# Fitting a minibinder to an RCK C-terminal domain-containing protein

The target is an RCK C-terminal domain-containing protein from Actinomycetota, possibly just one domain of it. Its binding site combines helices and loops, with hydrophobic patches among polar and charged side chains.

Target sequence: MADDGDDAHRELRRVVDRLRSMPLTRLGLHAVAARVLAQDLADRGADLAGHQRYVVPDVGDAAVGDQVAVTGRDLLVLTGPGDTQWLAGRLRDFRLDL

The 90-residue starting minibinder: MEDMSEEELEKFLEYLPKFQARFLVLAYKSAIRYARREFGFSDEEIEEFKKEQKKVVKEAFKKFLKKIKEESGIDLEEESIKELEKLLEE

Modelled complex:
């Protein structure tokens, strides 16, 4: 199965593209959940990297897709190809609720 | 931080403002994207909006750096503001 890392990358791209493409009023309906997602990704990345956790700042609804993109890409680098199933599942669950 | 050496702690505190600056720059870029796409800002309107949003981002970052100074005693403001300004011009 050549899909595990590809699945997480694909789900991240799908979530980010959806959040970046939404009209701002619709994005506002999902912004809290998107910030929770970004924080979850940042927390797992910090734990894997051995750093203290940081609060992902609330900088307005418009940025939530980019915040998910940055935290997710950082996490993908840290996990490597062998352990992305949690990330792919977390992203898919979020995407299916959009 | 009981297992972290003084050198590791110092490197961590050098990284912290860079993480926050990244997110503030993303907020800036996202606001510009929505101004064009949803509100149809002209090029002139975009340039004026950029000036205002840079001020907002700088003020938010200064508040963050003040908290770091209050909690750690370490003043990172001069270097961090220069880095933020560089990122905003990219």
């Amino acid at each position: 199965m050549a899909d595990d890392g590809d699945d997480a990358h694909r789900e991240l791209r799908r979530v980010v593209d959806r959040l970046r493409s939404m009209p701002l009023t619709r994005l506002g309906l999902h912004a809290v959940a998107a910030r929770v997602l970004a924080q979850d990704l940042a927390d797992r990345g910090a734990d894997l990297a051995g750093h203290q956790r940081y609060v992902v700042p609330d900088v307005g609804d418009a940025a939530v897709g980019d915040q998910v993109a940055v935290t997710g890409r950082d996490l993908l680098v840290l996990t490597g190809p062998g352990d992305t199933q949690w990330l792919a599942g977390r992203l898919r669950d979020f995407r299916l609720d959009l | 931080m009981e297992d972290m050496s003084e050198e590791e702690l110092e490197k961590f505190l050098e990284y912290l403002p860079k993480f926050q600056a990244r997110f503030l720059v993303l907020a800036y870029k996202s606001a510009i994207r929505y101004a064009r796409r949803e509100f149809g800002f002209s090029d002139e309107e975009i340039e004026e909006f950029k000036k205002e949003q840079k001020k907002v981002v700088k003020e938010a970052f200064k508040k963050f750096l003040k908290k770091i100074k209050e909690e750690s005693g370490i003043d990172l403001e001069e270097e961090s503001i220069k880095e933020l300004e560089k990122l905003l011009e990219e």

All structures and binding outcomes here are computed predictions, not measurements.

The binder's first helix runs from the target loop carrying Gln52, Tyr54 and Pro57, along a target helix bearing Asp66 and Asp74, to the region around target Leu24. Each trial edits the best design so far and is compared with it.

## 1. F23R and S30T

Together, F23R and S30T bring a large predicted loss. Binder Phe23 originally rests against target Val56, Pro57, Gln67, Val70 and Thr71, while binder Ser30 hydrogen-bonds to target Asp66. The variant cannot be placed reliably. Burying a charge in this partly hydrophobic patch is probably costly, though threonine, a poor helix former, may contribute.

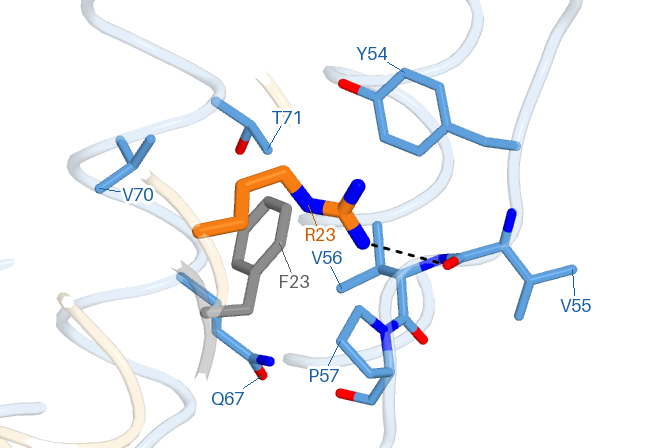
F23R, with the old side chain gray, the new one orange and target residues, including Val56, Pro57 and Val70, blue. Each close-up shows one of several predicted models, with close polar atoms joined by dashes; the text follows the consensus of the predictions, so the two can differ.

## 2. L26F

The predicted effect of L26F is negative. Binder Leu26 lies against target Asp66 and Val70, and with phenylalanine the binding position becomes uncertain. A rigid ring may be too bulky for the space between the helices.

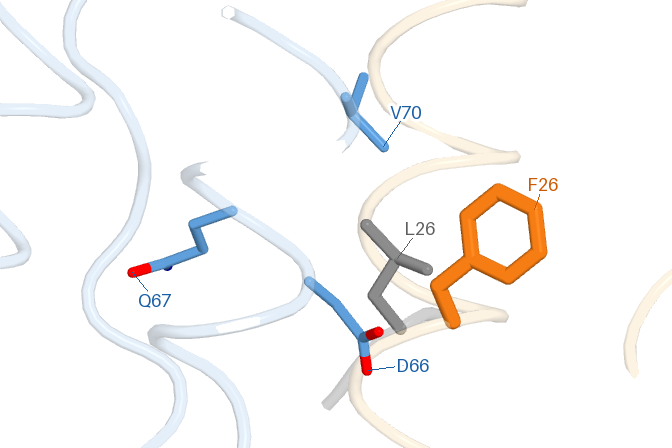
L26F beside target Asp66, Gln67 and Val70.

## 3. F12L, L26D and E38Q

Combining F12L, L26D and E38Q gives a large predicted loss. Beforehand, binder Phe12 touches target Gln52, and binder Glu38 hydrogen-bonds to the backbone of target Leu24. No dependable complex emerges afterward. Repulsion between the new aspartate and target Asp66 is plausible, but the edits cannot be separated.

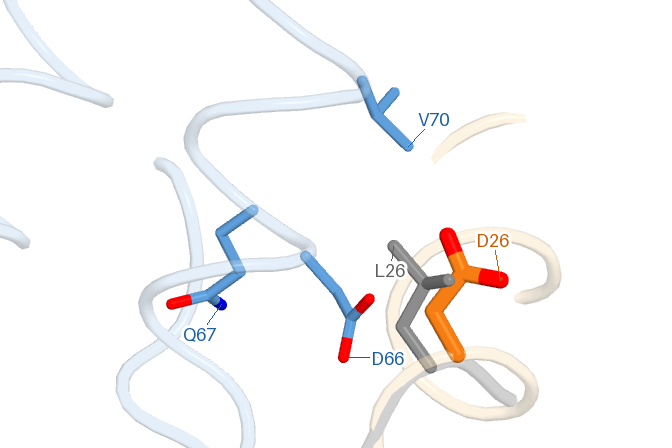
L26D, overlaid on the earlier design's pose, with target Asp66, Gln67 and Val70.

## 4. R22L and E38G

With R22L and E38G, the predicted effect is strongly negative. Leucine cannot reproduce binder Arg22's salt bridge to target Asp74, and glycine removes the side chain that meets target Pro23 and Leu24. Either change could explain why the variant finds no convincing placement.

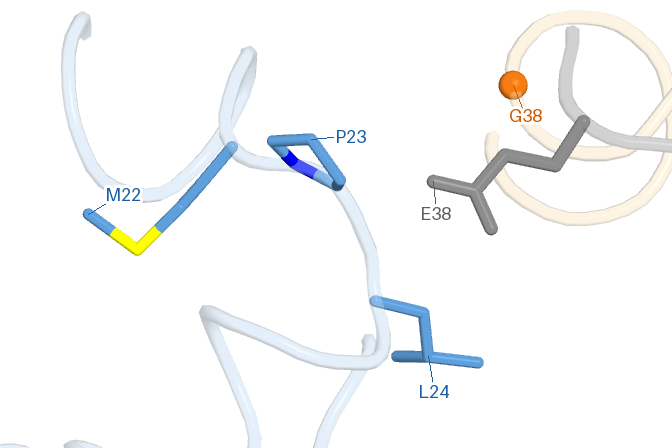
E38G near target Met22, Pro23 and Leu24.

## 5. R22H

R22H alone produces a predicted loss. Histidine is shorter than arginine and mostly neutral, so it is probably a poor partner for target Asp74. The resulting model is too uncertain to show its contacts.

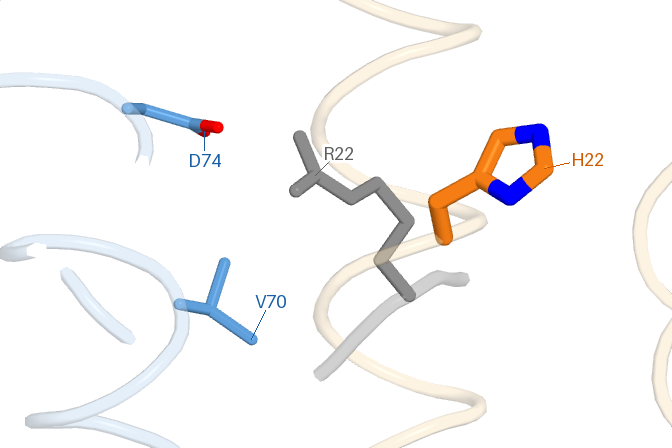
R22H with target Val70 and Asp74.

## 6. K29R and V56K

K29R and V56K leave predicted binding essentially unchanged and are not kept. Binder position 29 is in the first helix and position 56 in the second, and neither consistently touches the target before or after.

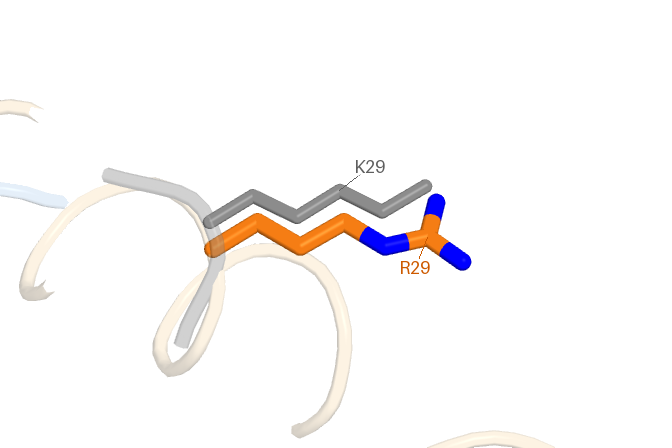
K29R, with no target residue close enough to draw.

## 7. L26M and R37Q

The pair L26M and R37Q causes a large predicted loss. Binder Arg37 normally touches target Ser21 and hydrogen-bonds to the backbone of target Arg20. Glutamine may fall short of that backbone, or methionine may fit poorly beside target Val70. The variant's geometry is too unreliable to tell.

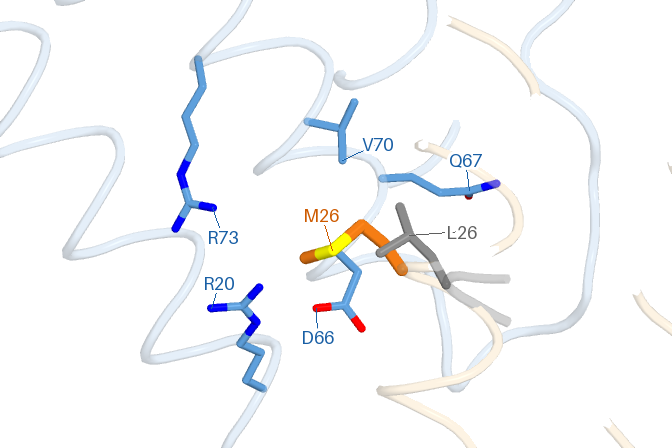
L26M among target Arg20, Asp66, Gln67, Val70 and Arg73.

## 8. A27E

For A27E, the predicted effect is sharply negative. The methyl group of binder Ala27 sits against target Val59, whereas the glutamate variant has no well-defined bound position. This close, hydrophobic contact probably cannot accommodate the added size and charge.

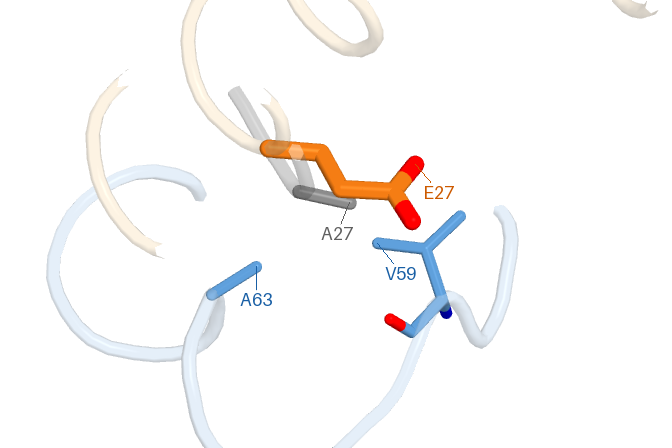
A27E next to target Val59 and Ala63.

## 9. F12Y, K29R and Y34R

F12Y, K29R and Y34R add up to a predicted loss. Binder Tyr34 nestles against target Leu24, Leu27 and Ala62 and hydrogen-bonds to the backbone of target Met22. Arginine may suit those nonpolar neighbours poorly, but the new contacts are unresolved, and the other edits could also matter.

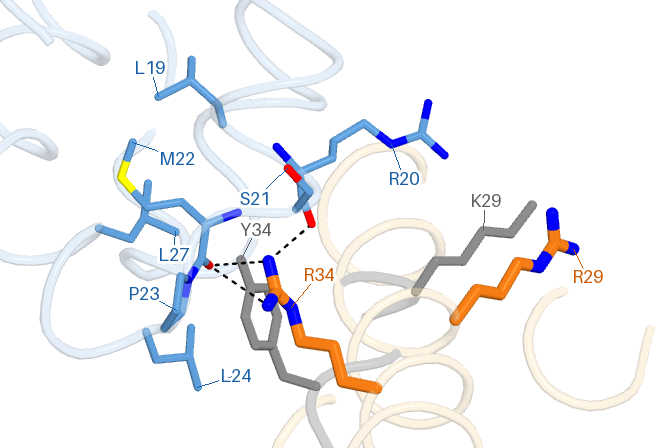
Y34R and K29R, with target residues including Met22, Leu24 and Leu27.

## 10. F23Y and R37M

Making F23Y with R37M yields a predicted loss. Tyrosine brings a hydroxyl toward the patch around target Val56, and methionine cannot donate arginine's hydrogen bond to the backbone of target Arg20. Either might be responsible, as no trustworthy complex is available to inspect.

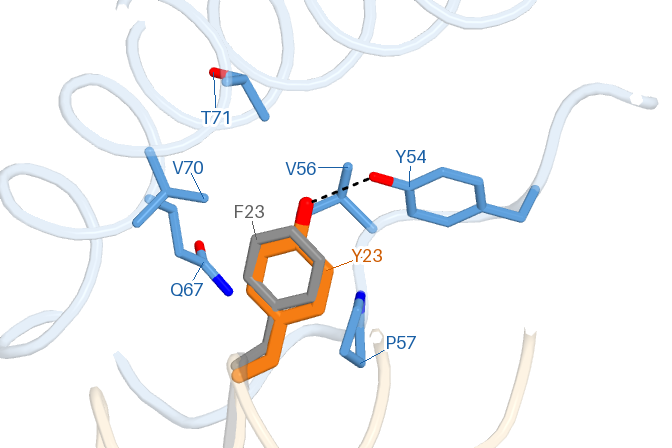
F23Y with target residues including Val56, Pro57, Gln67 and Thr71.

## 11. Q20R and L26A

Q20R and L26A deliver a predicted gain, and this variant replaces the starting design as the best design so far. Binder position 20 still touches target Pro57, while binder Ala26 keeps target Asp66 but no longer reaches Val70.

Elsewhere, binder Arg33 settles against target Arg20, binder Ser30 loses its hydrogen bond to target Asp66, and binder Tyr34 leaves target Leu27. A smaller residue 26 may let the helix seat better, consistent with L26F, although neither edit is tested alone.

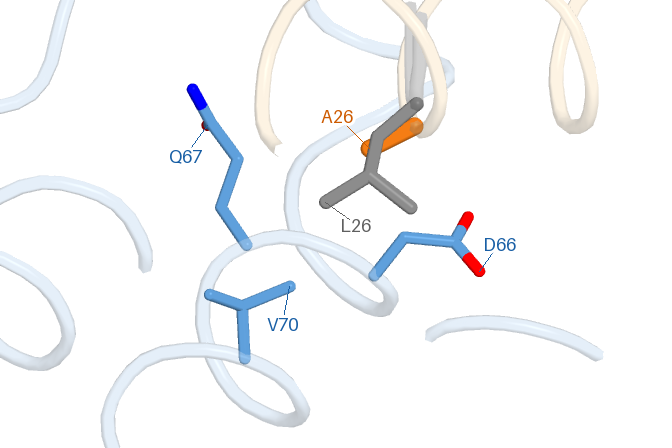
L26A beside target Asp66, Gln67 and Val70.

## 12. R22K

The predicted effect of R22K is positive, so it is carried forward. Like the arginine it replaces, binder Lys22 touches target Val70 and forms a salt bridge with Asp74. The contacts do not explain the preference for lysine.

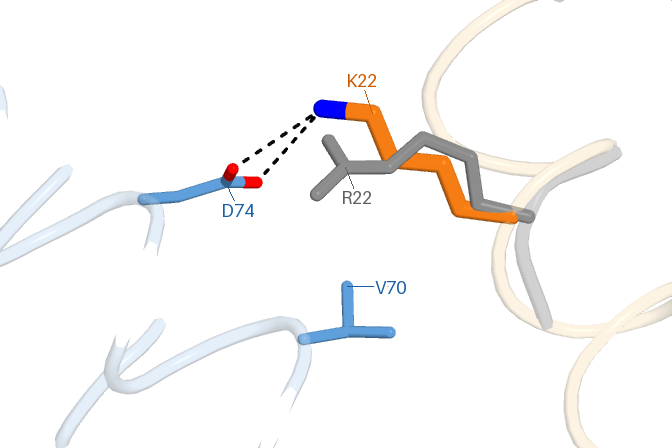
R22K with target Val70 and Asp74.

## 13. F12E

F12E brings a large predicted gain and joins the best design so far. Binder Phe12 simply leans on target Gln52 and Tyr54. Glutamate touches target His51 and Gln52, and hydrogen-bonds to His51, Tyr54 and the Gln52 backbone. This loop apparently offers donors that a carboxylate can use and a phenyl ring cannot.

Binder Lys11 and Phe19 also pick up target His51 and Val55, respectively. Meanwhile, packing is lost between binder Phe23 and target Val70, and between binder Glu38 and target Leu24.

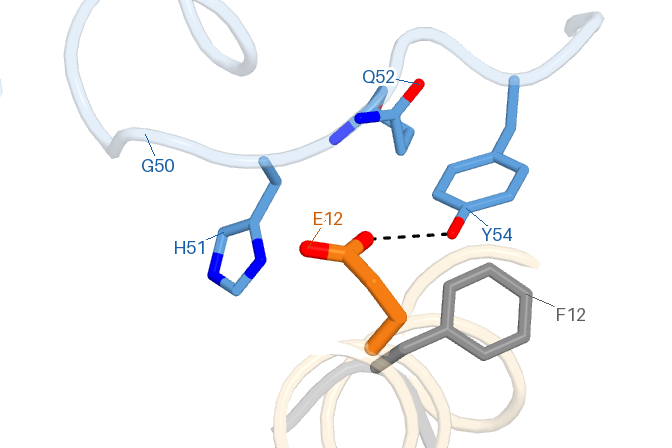
F12E beside target Gly50, His51, Gln52 and Tyr54.

## 14. E12Q and F39L

E12Q with F39L results in a large predicted loss. Binder Gln12 still touches target His51 but makes none of glutamate's hydrogen bonds. Binder Lys11 also loses a hydrogen bond to the target Gly50 backbone, and binder Phe19 leaves target Val55.

Glutamine is about the size of glutamate, which suggests that the carboxylate matters. However, F39L removes a contact with target Leu24 and may share the responsibility.

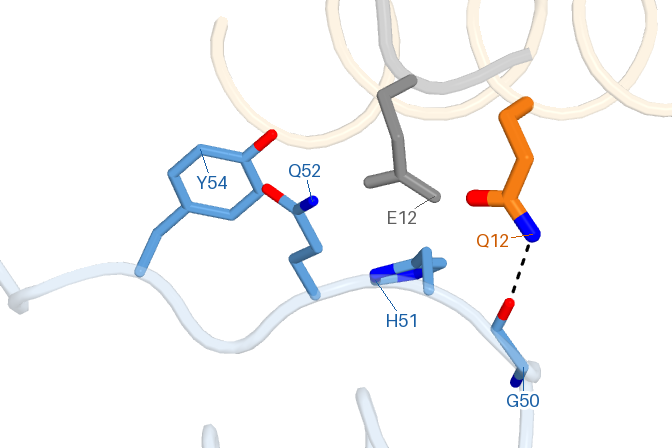
E12Q beside target Gly50, His51, Gln52 and Tyr54.

## 15. Y15W, F23L and K29H

For Y15W, F23L and K29H together, the predicted effect is positive, and all are kept. Binder Trp15 covers target His51 and Tyr54 as tyrosine did, and binder His29 makes no lasting contact. Binder Leu23 retains target Val56, Pro57 and Gln67, trades Thr71 for Val70, and hydrogen-bonds to Gln67 through its own backbone.

Among other shifts, binder Leu24 now meets target Pro57, and binder Glu12 moves its packing from target Gln52 to Tyr54. The helix may fit more snugly, but no single edit can be credited.

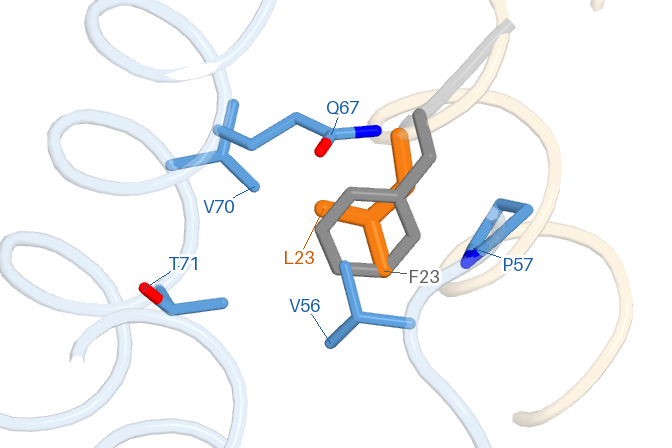
F23L among target Val56, Pro57, Gln67, Val70 and Thr71.

## 16. F61M

F61M leads to a large predicted loss. Neither side chain at this position in the binder's second helix has a persistent target contact. Even so, binder Leu23 loses its backbone hydrogen bond to target Gln67, and binder Leu24 parts from target Pro57. The ring may support the fold that holds the binding helix in place.

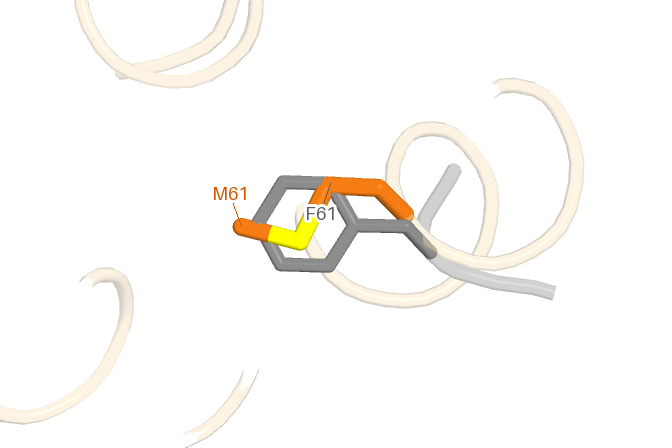
F61M, with no target residue near enough to show.

## 17. F19I

With F19I, the predicted effect is strongly negative. Binder Phe19 reaches target Ala42, whereas isoleucine lies against target Tyr54, as binder Leu23 now does too. Binder Glu12 loses its hydrogen bond and packing with that tyrosine, and binder Ser30 loses a hydrogen bond to the target Ala63 backbone. The branched side chain seems to gain its contact by disturbing more valuable ones.

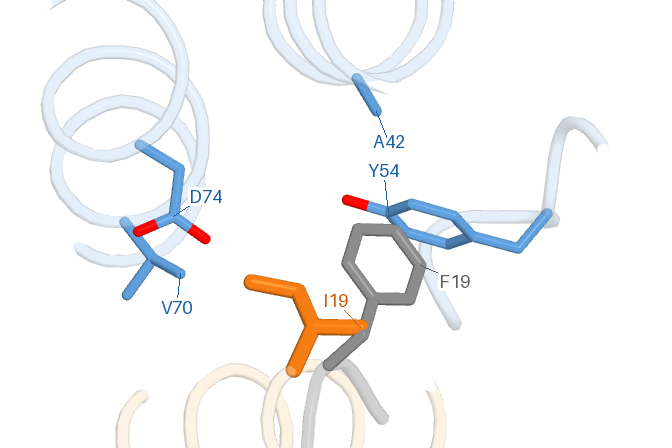
F19I with target Ala42, Tyr54, Val70 and Asp74.

## 18. R20Y

R20Y is about neutral for predicted binding, so arginine stays. Either side chain rests on target Pro57, suggesting that this contact does not depend on a positive charge.

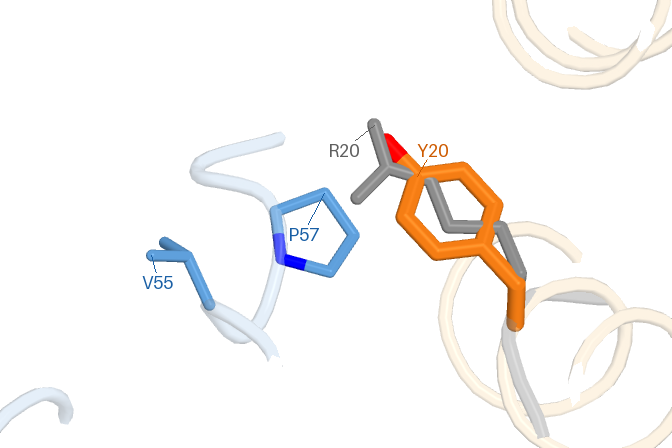
R20Y near target Val55 and Pro57.

## 19. L16K

L16K gives a large predicted loss. Lysine touches target Tyr54 as leucine does, but binder Glu12, Phe19 and Leu23 lose their packing against target Tyr54, Ala42 and Pro57, respectively. A charge here probably unsettles the surrounding hydrophobic face.

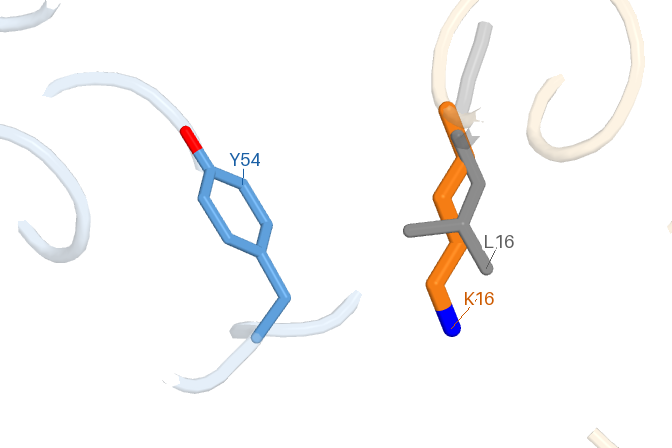
L16K beside target Tyr54.

## What this target wants from a binder

The best design overall comes from trial 15. It carries F12E, Y15W, Q20R, R22K, F23L, L26A and K29H, with a confidently modelled interface and a large predicted gain over the start.

Final sequence: MEDMSEEELEKELEWLPKFRAKLLVAAYHSAIRYARREFGFSDEEIEEFKKEQKKVVKEAFKKFLKKIKEESGIDLEEESIKELEKLLEE

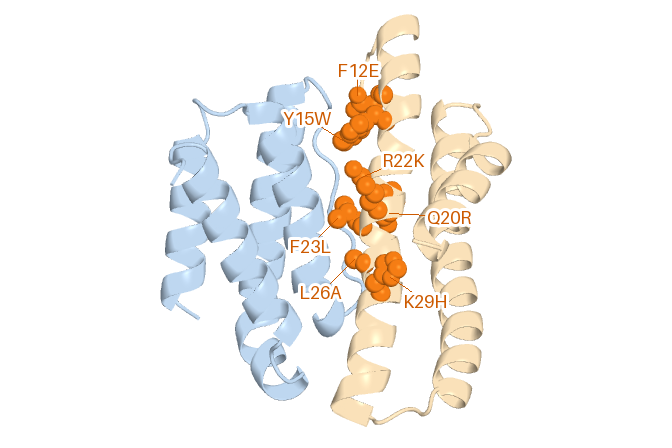
The final complex, with the target pale blue, the binder pale orange and side chains that differ from the start as orange spheres.

The predictions favor one long helix whose chemistry changes along the site. At the target's His51–Tyr54 loop, they favor glutamate at binder position 12 to accept hydrogen bonds, with an aromatic residue at 15, leucine at 16 and phenylalanine at 19.

In the middle of the binding helix, they favor lysine at 22 opposite target Asp74, a hydrophobic residue such as leucine at 23, and small side chains at 26 and 27. Binder positions 20 and 29 appear more tolerant.

Farther along, binder Ser30 meets target Ala63, and binder Arg33 pairs with target Asp66. Binder Tyr34, Arg37 and Glu38 hydrogen-bond to the target backbone between Leu19 and Leu24, with binder Phe39 packed alongside. Keeping these looks prudent, although none is edited in isolation.

The predictions argue against extra bulk at binder position 26, glutamate at 27, lysine at 16, isoleucine at 19 and giving up the positive charge at 22. They also favor preserving binder Phe61, which appears to support the interface without being part of it.